Designing an antibody Fv against a Roseburia acylphosphatase

The target is an acylphosphatase from Roseburia, a small enzyme that hydrolyzes acyl phosphates. The site spans a helix, the neighboring β-strands and several loops.

Target sequence: MEIRQHLNVYGRVQGVGFRYRAKRMADALELTGTVRNMEDGSVELEVQGDDRLIEEYIDRLCHSSYIFVSRIERCDREPVSEQDFRILDYY

Starting Fv: VH: QVQLVQSGAEVKKPGASVKVSCKASGYTFTFYPINWVRQAPGQGLEWMGWINPEDGDTNYAQKVQGRVTMTADTSTSTAYMDLRSLRSDDTAVYYCAREERERSGTVIVGSWVWGQGTTVTVSS VL: DIVMTQTPLSLSVTPGQPASISCKSSQSLLYNKSNTFLYWYLQKPGQPPQLLIYEASYRLSGVPDRFSGSGSGTDFTLKISRVEAEDVGIYYCMQELSRRYTFGQGTKVEIK

Computed backbone of the complex, before any changes:
Amino acid sequence: MEIRQHLNVYGRVQGVGFRYRAKRMADALELTGTVRNMEDGSVELEVQGDDRLIEEYIDRLCHSSYIFVSRIERCDREPVSEQDFRILDYY
Amino acid sequence: QVQLVQSGAEVKKPGASVKVSCKASGYTFTFYPINWVRQAPGQGLEWMGWINPEDGDTNYAQKVQGRVTMTADTSTSTAYMDLRSLRSDDTAVYYCAREERERSGTVIVGSWVWGQGTTVTVSS
Amino acid sequence: DIVMTQTPLSLSVTPGQPASISCKSSQSLLYNKSNTFLYWYLQKPGQPPQLLIYEASYRLSGVPDRFSGSGSGTDFTLKISRVEAEDVGIYYCMQELSRRYTFGQGTKVEIK
Repeated sequence: MEIRQHLNVYGRVQGVGFRYRAKRMADALELTGTVRNMEDGSVELEVQGDDRLIEEYIDRLCHSSYIFVSRIERCDREPVSEQDFRILDYY
Repeated sequence: QVQLVQSGAEVKKPGASVKVSCKASGYTFTFYPINWVRQAPGQGLEWMGWINPEDGDTNYAQKVQGRVTMTADTSTSTAYMDLRSLRSDDTAVYYCAREERERSGTVIVGSWVWGQGTTVTVSS
Repeated sequence: DIVMTQTPLSLSVTPGQPASISCKSSQSLLYNKSNTFLYWYLQKPGQPPQLLIYEASYRLSGVPDRFSGSGSGTDFTLKISRVEAEDVGIYYCMQELSRRYTFGQGTKVEIK
């Protein structure tokens, strides 16, 4: 089932390659959305696609040698017409 | 369905080495680091280190640095912990544990899935 | 490595009475002014550790509200407002600042 989720990601997640990993994993799982650094040191992530693949995506994002995700706060959003996953440069 | 199955109990003499295995199933082995934690009889938990099977990267606790090597064999989905120059105070139950995300309502929080433990006894 | 010091190491409590466990770290666990990498676990007899409190003060879903965590920087406290028989076990604080985990010595909680 296609869904869209908004994720606020907290932990050691800026300056450690997290956004690049988020895009690489989304592309591999054919998910669309956006990722950007926030001023409070967190990362904002929107991801859209098959609900089971989104759960796998979250698992793959959180488990890395350099990245430490302490918690994720998520909520549902309405799906949009979207073709890729993009890194946004605002922070 | 995630399982971590460890090798059997070992009895060793001081100065020997031990290699404990941890076979993973029910998930993609390279996606999750494996931690090693030990617990001496009547004592608390002591983290020994982790290995990331994705790239082979490791990180060891200061107390065991220089005596421990952690490896992973991706073809068999098995992690190994090799502890050298054993002393009697290395007698403990050794656990492998995989990092996991626990779902708590709208919040996702880190936790661990644990193997069954491997008893290592070091005696002369 | 960051040293975690728990007090007391053993606690014998009459059912229904409060319990309090202190945890001190050798350096601040505050990261990025937004995260405190301090966690409380309970290891019940014969079971692996289970998470109770994350980021010093947040209860995991399903953990009874009689458990509360507080503190910041280097000084942290776990409180059980009314100890029940099912709360028996060893309580650990743990830090996760740089994925070099360290545990406190543990506090054994028993019913007297």

All complexes here are computer models, and every binding outcome is a prediction drawn from them, not a measurement. Numbering is sequential along each chain. H: marks the binder's heavy chain and L: its light chain, while target residues have no prefix. Each variant is compared with the parent, the best design up to that point.

Initially, CDR-H1 and CDR-H2 face the stretch from Asp59 to Ser65, and CDR-H3 pairs backbone to backbone with the strand carrying Ile72 and Arg74. The light chain covers Gly11, Arg12, Phe68, Ser70 and Arg71.

The first variant is H:Glu102→Asp/L:Ser34→Arg. The glutamate, in CDR-H3, has no stable partner on the target, and the serine, in CDR-L1, grazes Asp40. The variant underperforms in silico and is set aside. It yields no reliable pose, so contacts cannot explain the loss.

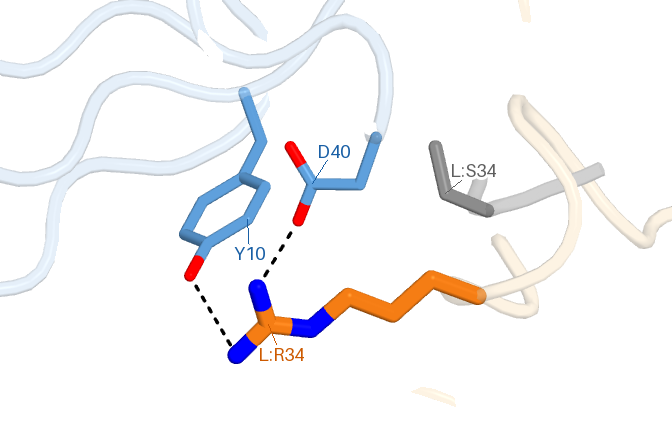
L:Ser34→Arg near Tyr10 and Asp40, with the old side chain gray, the new one orange and target residues blue. Each close-up shows one of several predicted models, with close polar atoms joined by dashes; some don't hold up in repeat predictions, and the text doesn't count them.

Next comes H:Pro33→Phe/H:Gly110→Leu/L:Glu96→Ala/L:Ser98→Gly. The CDR-H1 proline rests on His63, and the CDR-H3 glycine skims Ser70. In CDR-L3, the glutamate lies against Phe68 and the serine brushes Arg12. The modelled interaction gets stronger, and this variant becomes the parent. H:Phe33 covers His63, Ser64 and Ser65, while H:Thr30, H:Phe31 and H:Asn52 gain hydrogen bonds to His63. H:Leu110 meets Phe68 and forms a backbone hydrogen bond with Ser70. L:Ala96 still touches Phe68, and L:Gly98 remains peripheral. Fuller packing and removal of a charge beside Phe68 may outweigh the lost hydrogen bonds to Val69 and from L:Tyr39 to Ser70, but the credit cannot be divided.

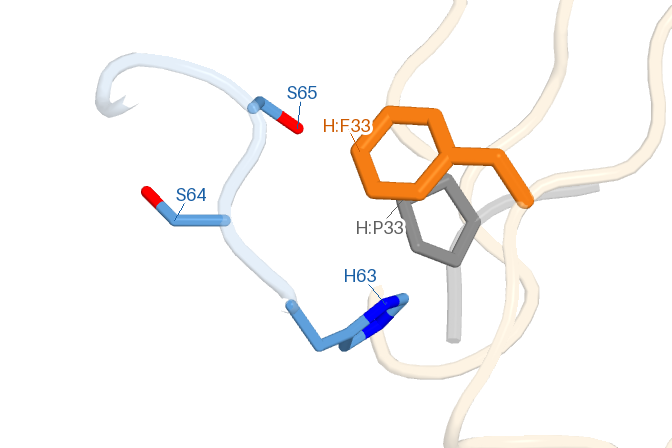
H:Pro33→Phe beside His63, Ser64 and Ser65.

H:Phe31→Trp/H:Phe33→Tyr/L:Tyr31→Pro/L:Phe37→Asp alters the first CDR of each chain. H:Phe31 lies on Arg60 and bonds to His63 through its backbone, and H:Phe33 covers His63 to Ser65. Both light-chain rings contact Gly11, with L:Tyr31 also reaching Arg12 and L:Phe37 reaching Phe68 and Ser70. This is a much poorer predicted binder, and the parent stays. No dependable pose emerges, though losing the light-chain rings and placing a carboxylate beside Phe68 are plausible causes.

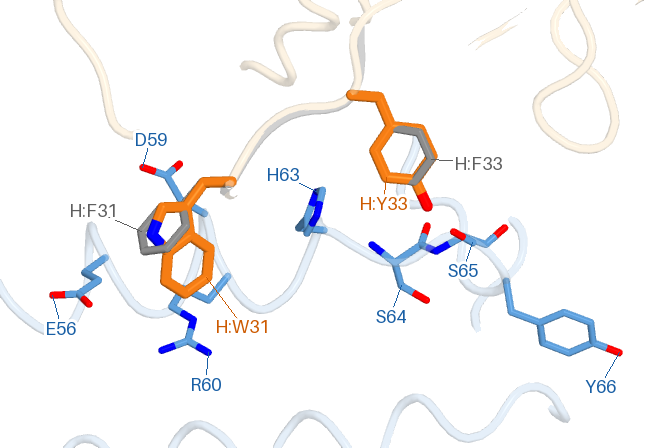
H:Phe31→Trp/H:Phe33→Tyr laid onto the parent's pose, near Arg60, His63, Ser64 and Ser65.

In H:Val107→Leu/L:Arg99→Ser, the CDR-H3 valine lightly touches Arg71 to Glu73. The CDR-L3 arginine lies across Phe68 and hydrogen-bonds to the backbone of Ser64 and Ile67. The pair is expected to reduce affinity sharply and is dropped. The complex cannot be modelled with confidence. Serine is probably too short to replace arginine's contacts, although leucine may share the blame.

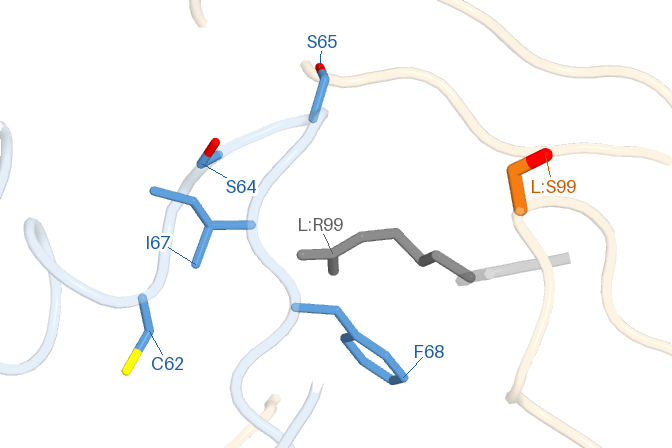
L:Arg99→Ser laid onto the parent's pose, near Ser64, Ile67 and Phe68.

H:Arg101→Tyr/L:Tyr54→Leu replaces a CDR-H3 arginine that forms a salt bridge with Asp59, bonds to its backbone and touches Cys62, along with a framework tyrosine at the edge of Arg71. The variant outperforms the parent in silico and takes its place. H:Tyr101 sits against Cys62 and Val69 and hydrogen-bonds to the Val69 backbone, while L:Leu54 and H:Val109 settle against Arg71. A hydroxyl-tipped ring seems suited to this nonpolar patch with its accessible backbone, but either mutation could drive the gain.

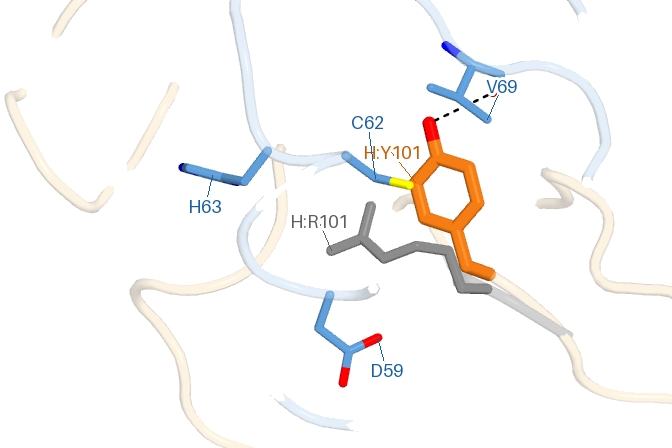
H:Arg101→Tyr among Asp59, Cys62, His63 and Val69.

L:Ser34→Arg now appears alone, at a serine that in this parent hydrogen-bonds to the Asp40 backbone. Predicted binding is essentially unchanged, so serine is kept. Arginine only grazes Asp40 and forms no salt bridge. This tolerance casts suspicion on H:Glu102→Asp in the first variant, although the parents differ.

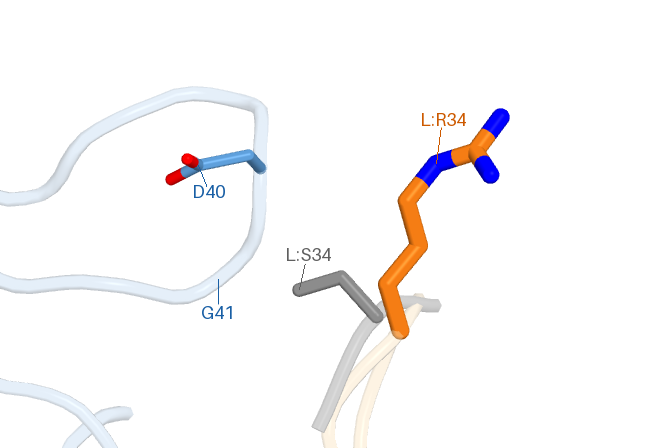
L:Ser34→Arg next to Asp40 and Gly41.

The following variant is H:Val109→Glu/H:Leu110→Phe/L:Tyr31→Thr/L:Tyr101→Asn. H:Val109 contacts Arg71, and H:Leu110 pairs with the Ser70 backbone and flanks Phe68, as does L:Tyr101 of CDR-L3. L:Tyr31 rests on Arg12 and bonds to the Gln14 backbone. The modelled interaction gets far weaker, and the parent is retained. The pose shifts, and none of the new residues holds a stable contact. Disturbing both sides of Phe68 at once may dislodge the Fv.

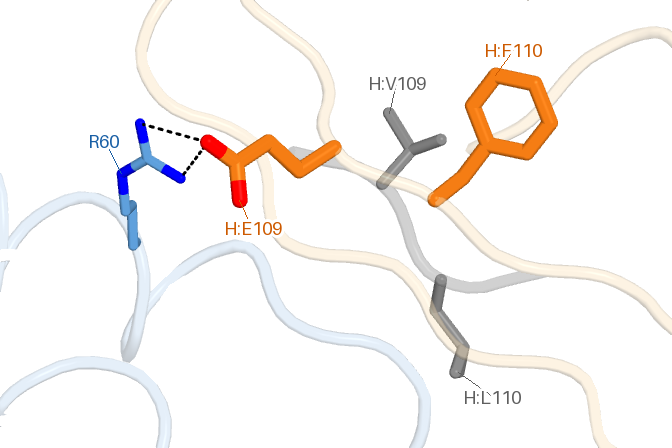
H:Leu110→Phe/H:Val109→Glu with target Arg60, the parent laid onto the variant's pose.

H:Val107→Ile/L:Phe37→Leu changes the valine lying against Arg71 and the CDR-L1 ring that spans Gly11, Arg12 and Phe68. The variant underperforms heavily in silico and is discarded. With no trustworthy pose, the cause is uncertain: leucine may fill the ring's space poorly, or position 107 may lack room for a larger residue.

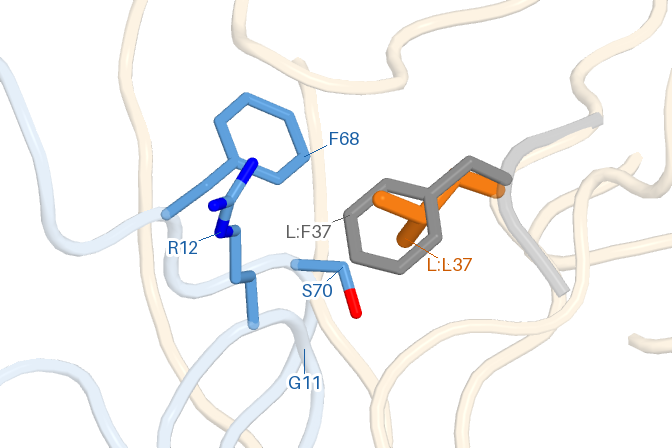
L:Phe37→Leu laid onto the parent's pose, near Gly11, Arg12, Phe68 and Ser70.

L:Phe37→Tyr adds only a hydroxyl to that same ring between Gly11, Arg12 and Phe68. The mutation is expected to reduce affinity, so phenylalanine remains. Tyrosine keeps Arg12 and Phe68 and gains a hydrogen bond to the Arg12 backbone, but no longer packs against Gly11. The new bond apparently fails to repay a less snug fit.

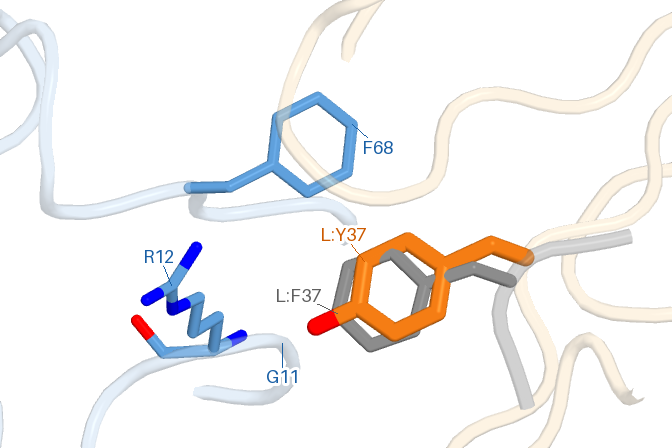
L:Phe37→Tyr beside Gly11, Arg12 and Phe68.

H:Leu110→His changes the residue that touches Phe68 and pairs with the Ser70 backbone. The result is a better predicted binder and the new parent. Histidine preserves both interactions and also packs against Ser70, although H:Val109 loosens from Arg71. A compact, polar ring may suit a surface that is part aromatic and part hydroxyl.

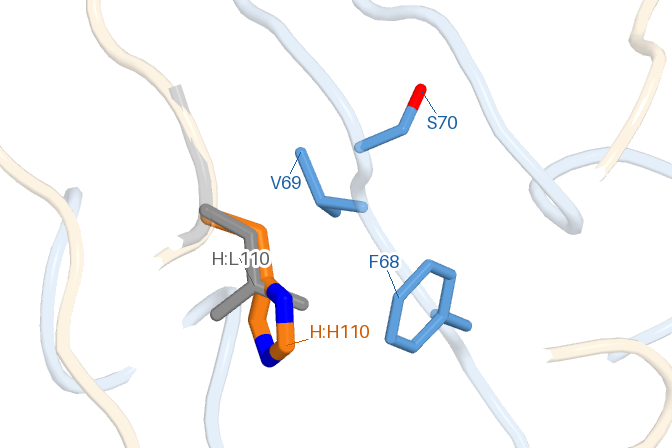
H:Leu110→His alongside Phe68, Val69 and Ser70.

In H:Tyr32→Phe/L:Asn32→Ser, the CDR-H1 tyrosine hydrogen-bonds to Asp59, and the CDR-L1 asparagine just reaches Gln14. The variant performs on a par with the parent in silico and is not adopted. Phenylalanine merely brushes Asp59 and His63, and serine brushes Asp40 and Gly41. The lost hydrogen bond seems to matter little, unless the serine compensates.

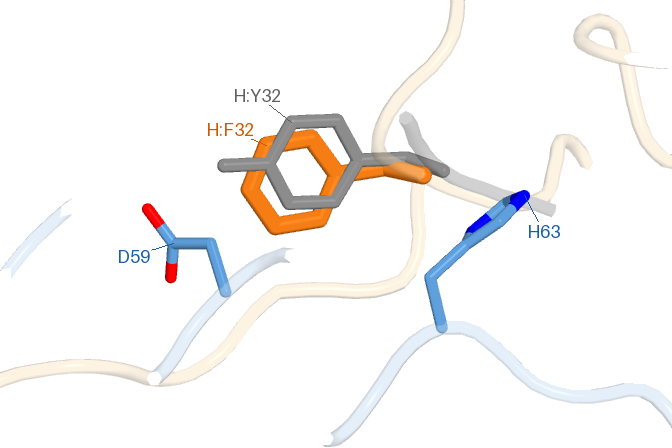
H:Tyr32→Phe near Asp59 and His63.

H:Val109→Ala trims a side chain now only loosely touching Ser70 and Arg71. The modelled interaction gets weaker, and valine stays. Alanine makes the same marginal contacts, which leaves the loss unexplained. Perhaps the β-branched valine helps hold CDR-H3 in an extended shape.

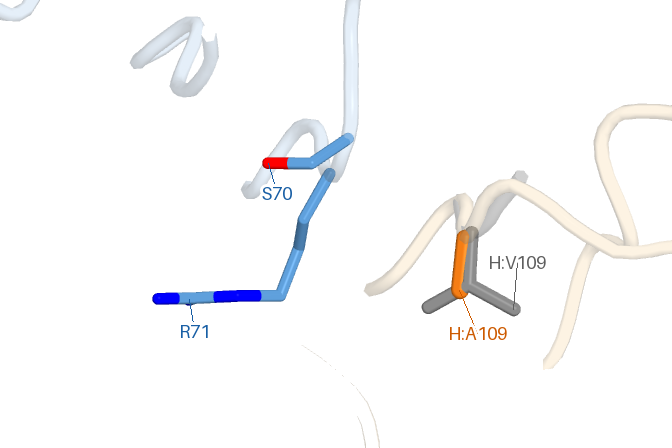
H:Val109→Ala near Ser70 and Arg71.

H:Phe33→Leu replaces the ring covering His63, Ser64 and Ser65. This variant is a poorer predicted binder and is not carried forward. Leucine scarcely reaches His63 and Ser64, and a new hydrogen bond from H:Asp57 to Tyr66 does not make up the difference. A broad, flat side chain appears to cover this loop better.

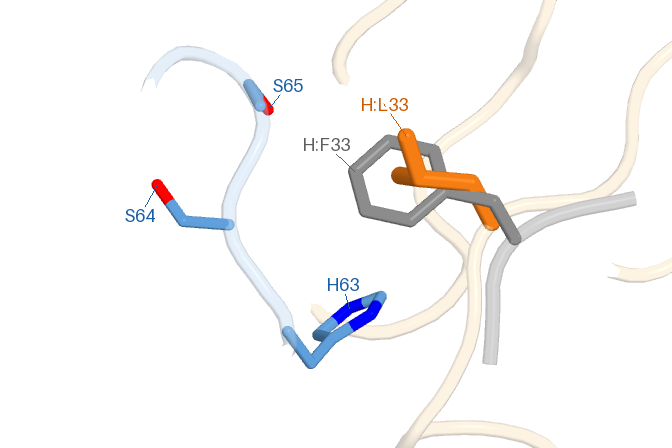
H:Phe33→Leu beside His63, Ser64 and Ser65.

H:Tyr32→Asp/H:Tyr101→Leu/H:Arg103→Val/L:Tyr58→Pro involves both chains. H:Tyr32 bonds to Asp59, and H:Tyr101 engages Cys62 and Val69. H:Arg103 in CDR-H3 forms salt bridges with Glu55 and Asp59, despite lying near the like-charged Arg74, and L:Tyr58 in CDR-L2 rests on Arg71. The set is expected to reduce affinity greatly, leaving the parent in place. No convincing pose is found. Removing a positive charge and adding a negative one beside an acidic helix is a likely contributor.

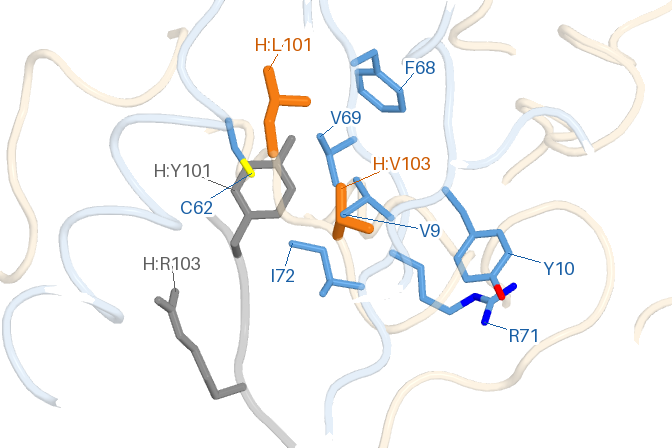
H:Tyr101→Leu/H:Arg103→Val laid onto the parent's pose, with target residues including Cys62, Val69 and Ile72.

In H:Trp50→Gln/H:His110→Met/L:Lys33→Arg/L:Asn35→Met, the CDR-H2 tryptophan lies on Ser65, and the histidine engages Phe68 and Ser70. In CDR-L1, the lysine touches Asp40 and bonds to the Glu39 backbone, while the asparagine bonds to the Gly11 backbone. The modelled interaction gets much weaker, and the variant is rejected. H:Gln50 and L:Arg33 find no lasting partners. H:Met110 keeps Phe68 and the backbone pairing but loses its packing on Ser70, and L:Met35 touches Gly11 without a hydrogen bond. These losses probably add up, despite some contacts gained elsewhere.

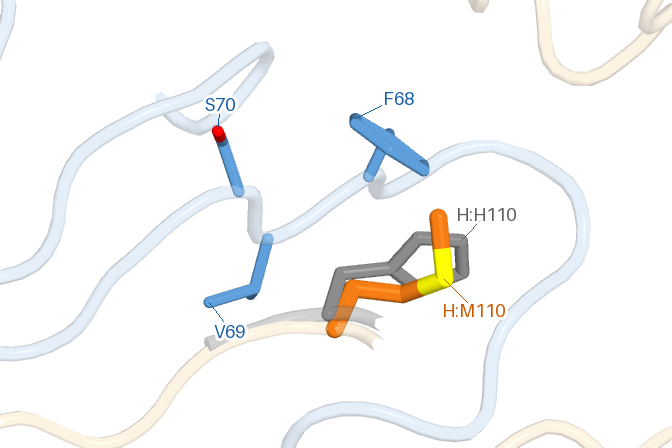
H:His110→Met alongside Phe68, Val69 and Ser70.

The best design overall carries H:Pro33→Phe/H:Arg101→Tyr/H:Gly110→His/L:Tyr54→Leu/L:Glu96→Ala/L:Ser98→Gly. It is a far better predicted binder than the starting Fv, with a confidently modelled interface.

Final Fv: VH: QVQLVQSGAEVKKPGASVKVSCKASGYTFTFYFINWVRQAPGQGLEWMGWINPEDGDTNYAQKVQGRVTMTADTSTSTAYMDLRSLRSDDTAVYYCAREEYERSGTVIVHSWVWGQGTTVTVSS VL: DIVMTQTPLSLSVTPGQPASISCKSSQSLLYNKSNTFLYWYLQKPGQPPQLLILEASYRLSGVPDRFSGSGSGTDFTLKISRVEAEDVGIYYCMQALGRRYTFGQGTKVEIK

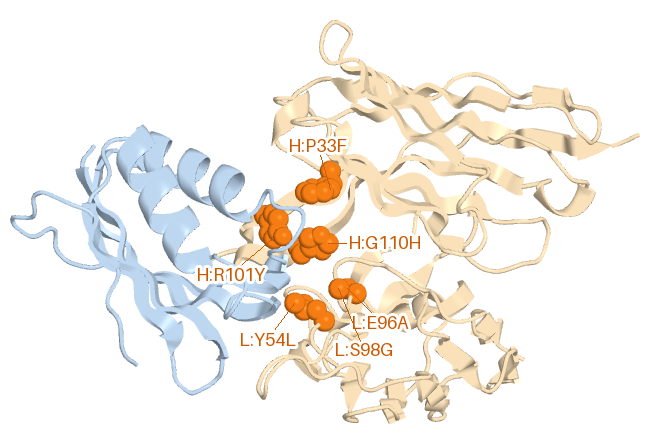
The final complex, with the target pale blue, the binder pale orange and side chains that differ from the start as orange spheres.

For this target, the predictions favor a CDR-H3 that pairs with the backbone of Ser70, Ile72 and Arg74, with H:Ile108 against Ile58 and Ile72, and close packing around Phe68. Single mutations give the clearest preferences: phenylalanine at H:33 over His63 to Ser65, histidine at H:110 beside Phe68 and Ser70, phenylalanine at L:37 against Gly11, and valine at H:109. Combined mutations more tentatively support tyrosine at H:101, leucine at L:54, a small uncharged residue at L:96, arginine at H:103 facing the acidic helix and arginine at L:99 reaching the Ser64 backbone. L:34, and apparently H:32 and L:32, allow some variation. The predictions disfavor shrinking H:33 or H:109, trading the fit of L:Phe37 for a hydrogen bond, and replacing several established contact residues at once, especially the aromatic ones.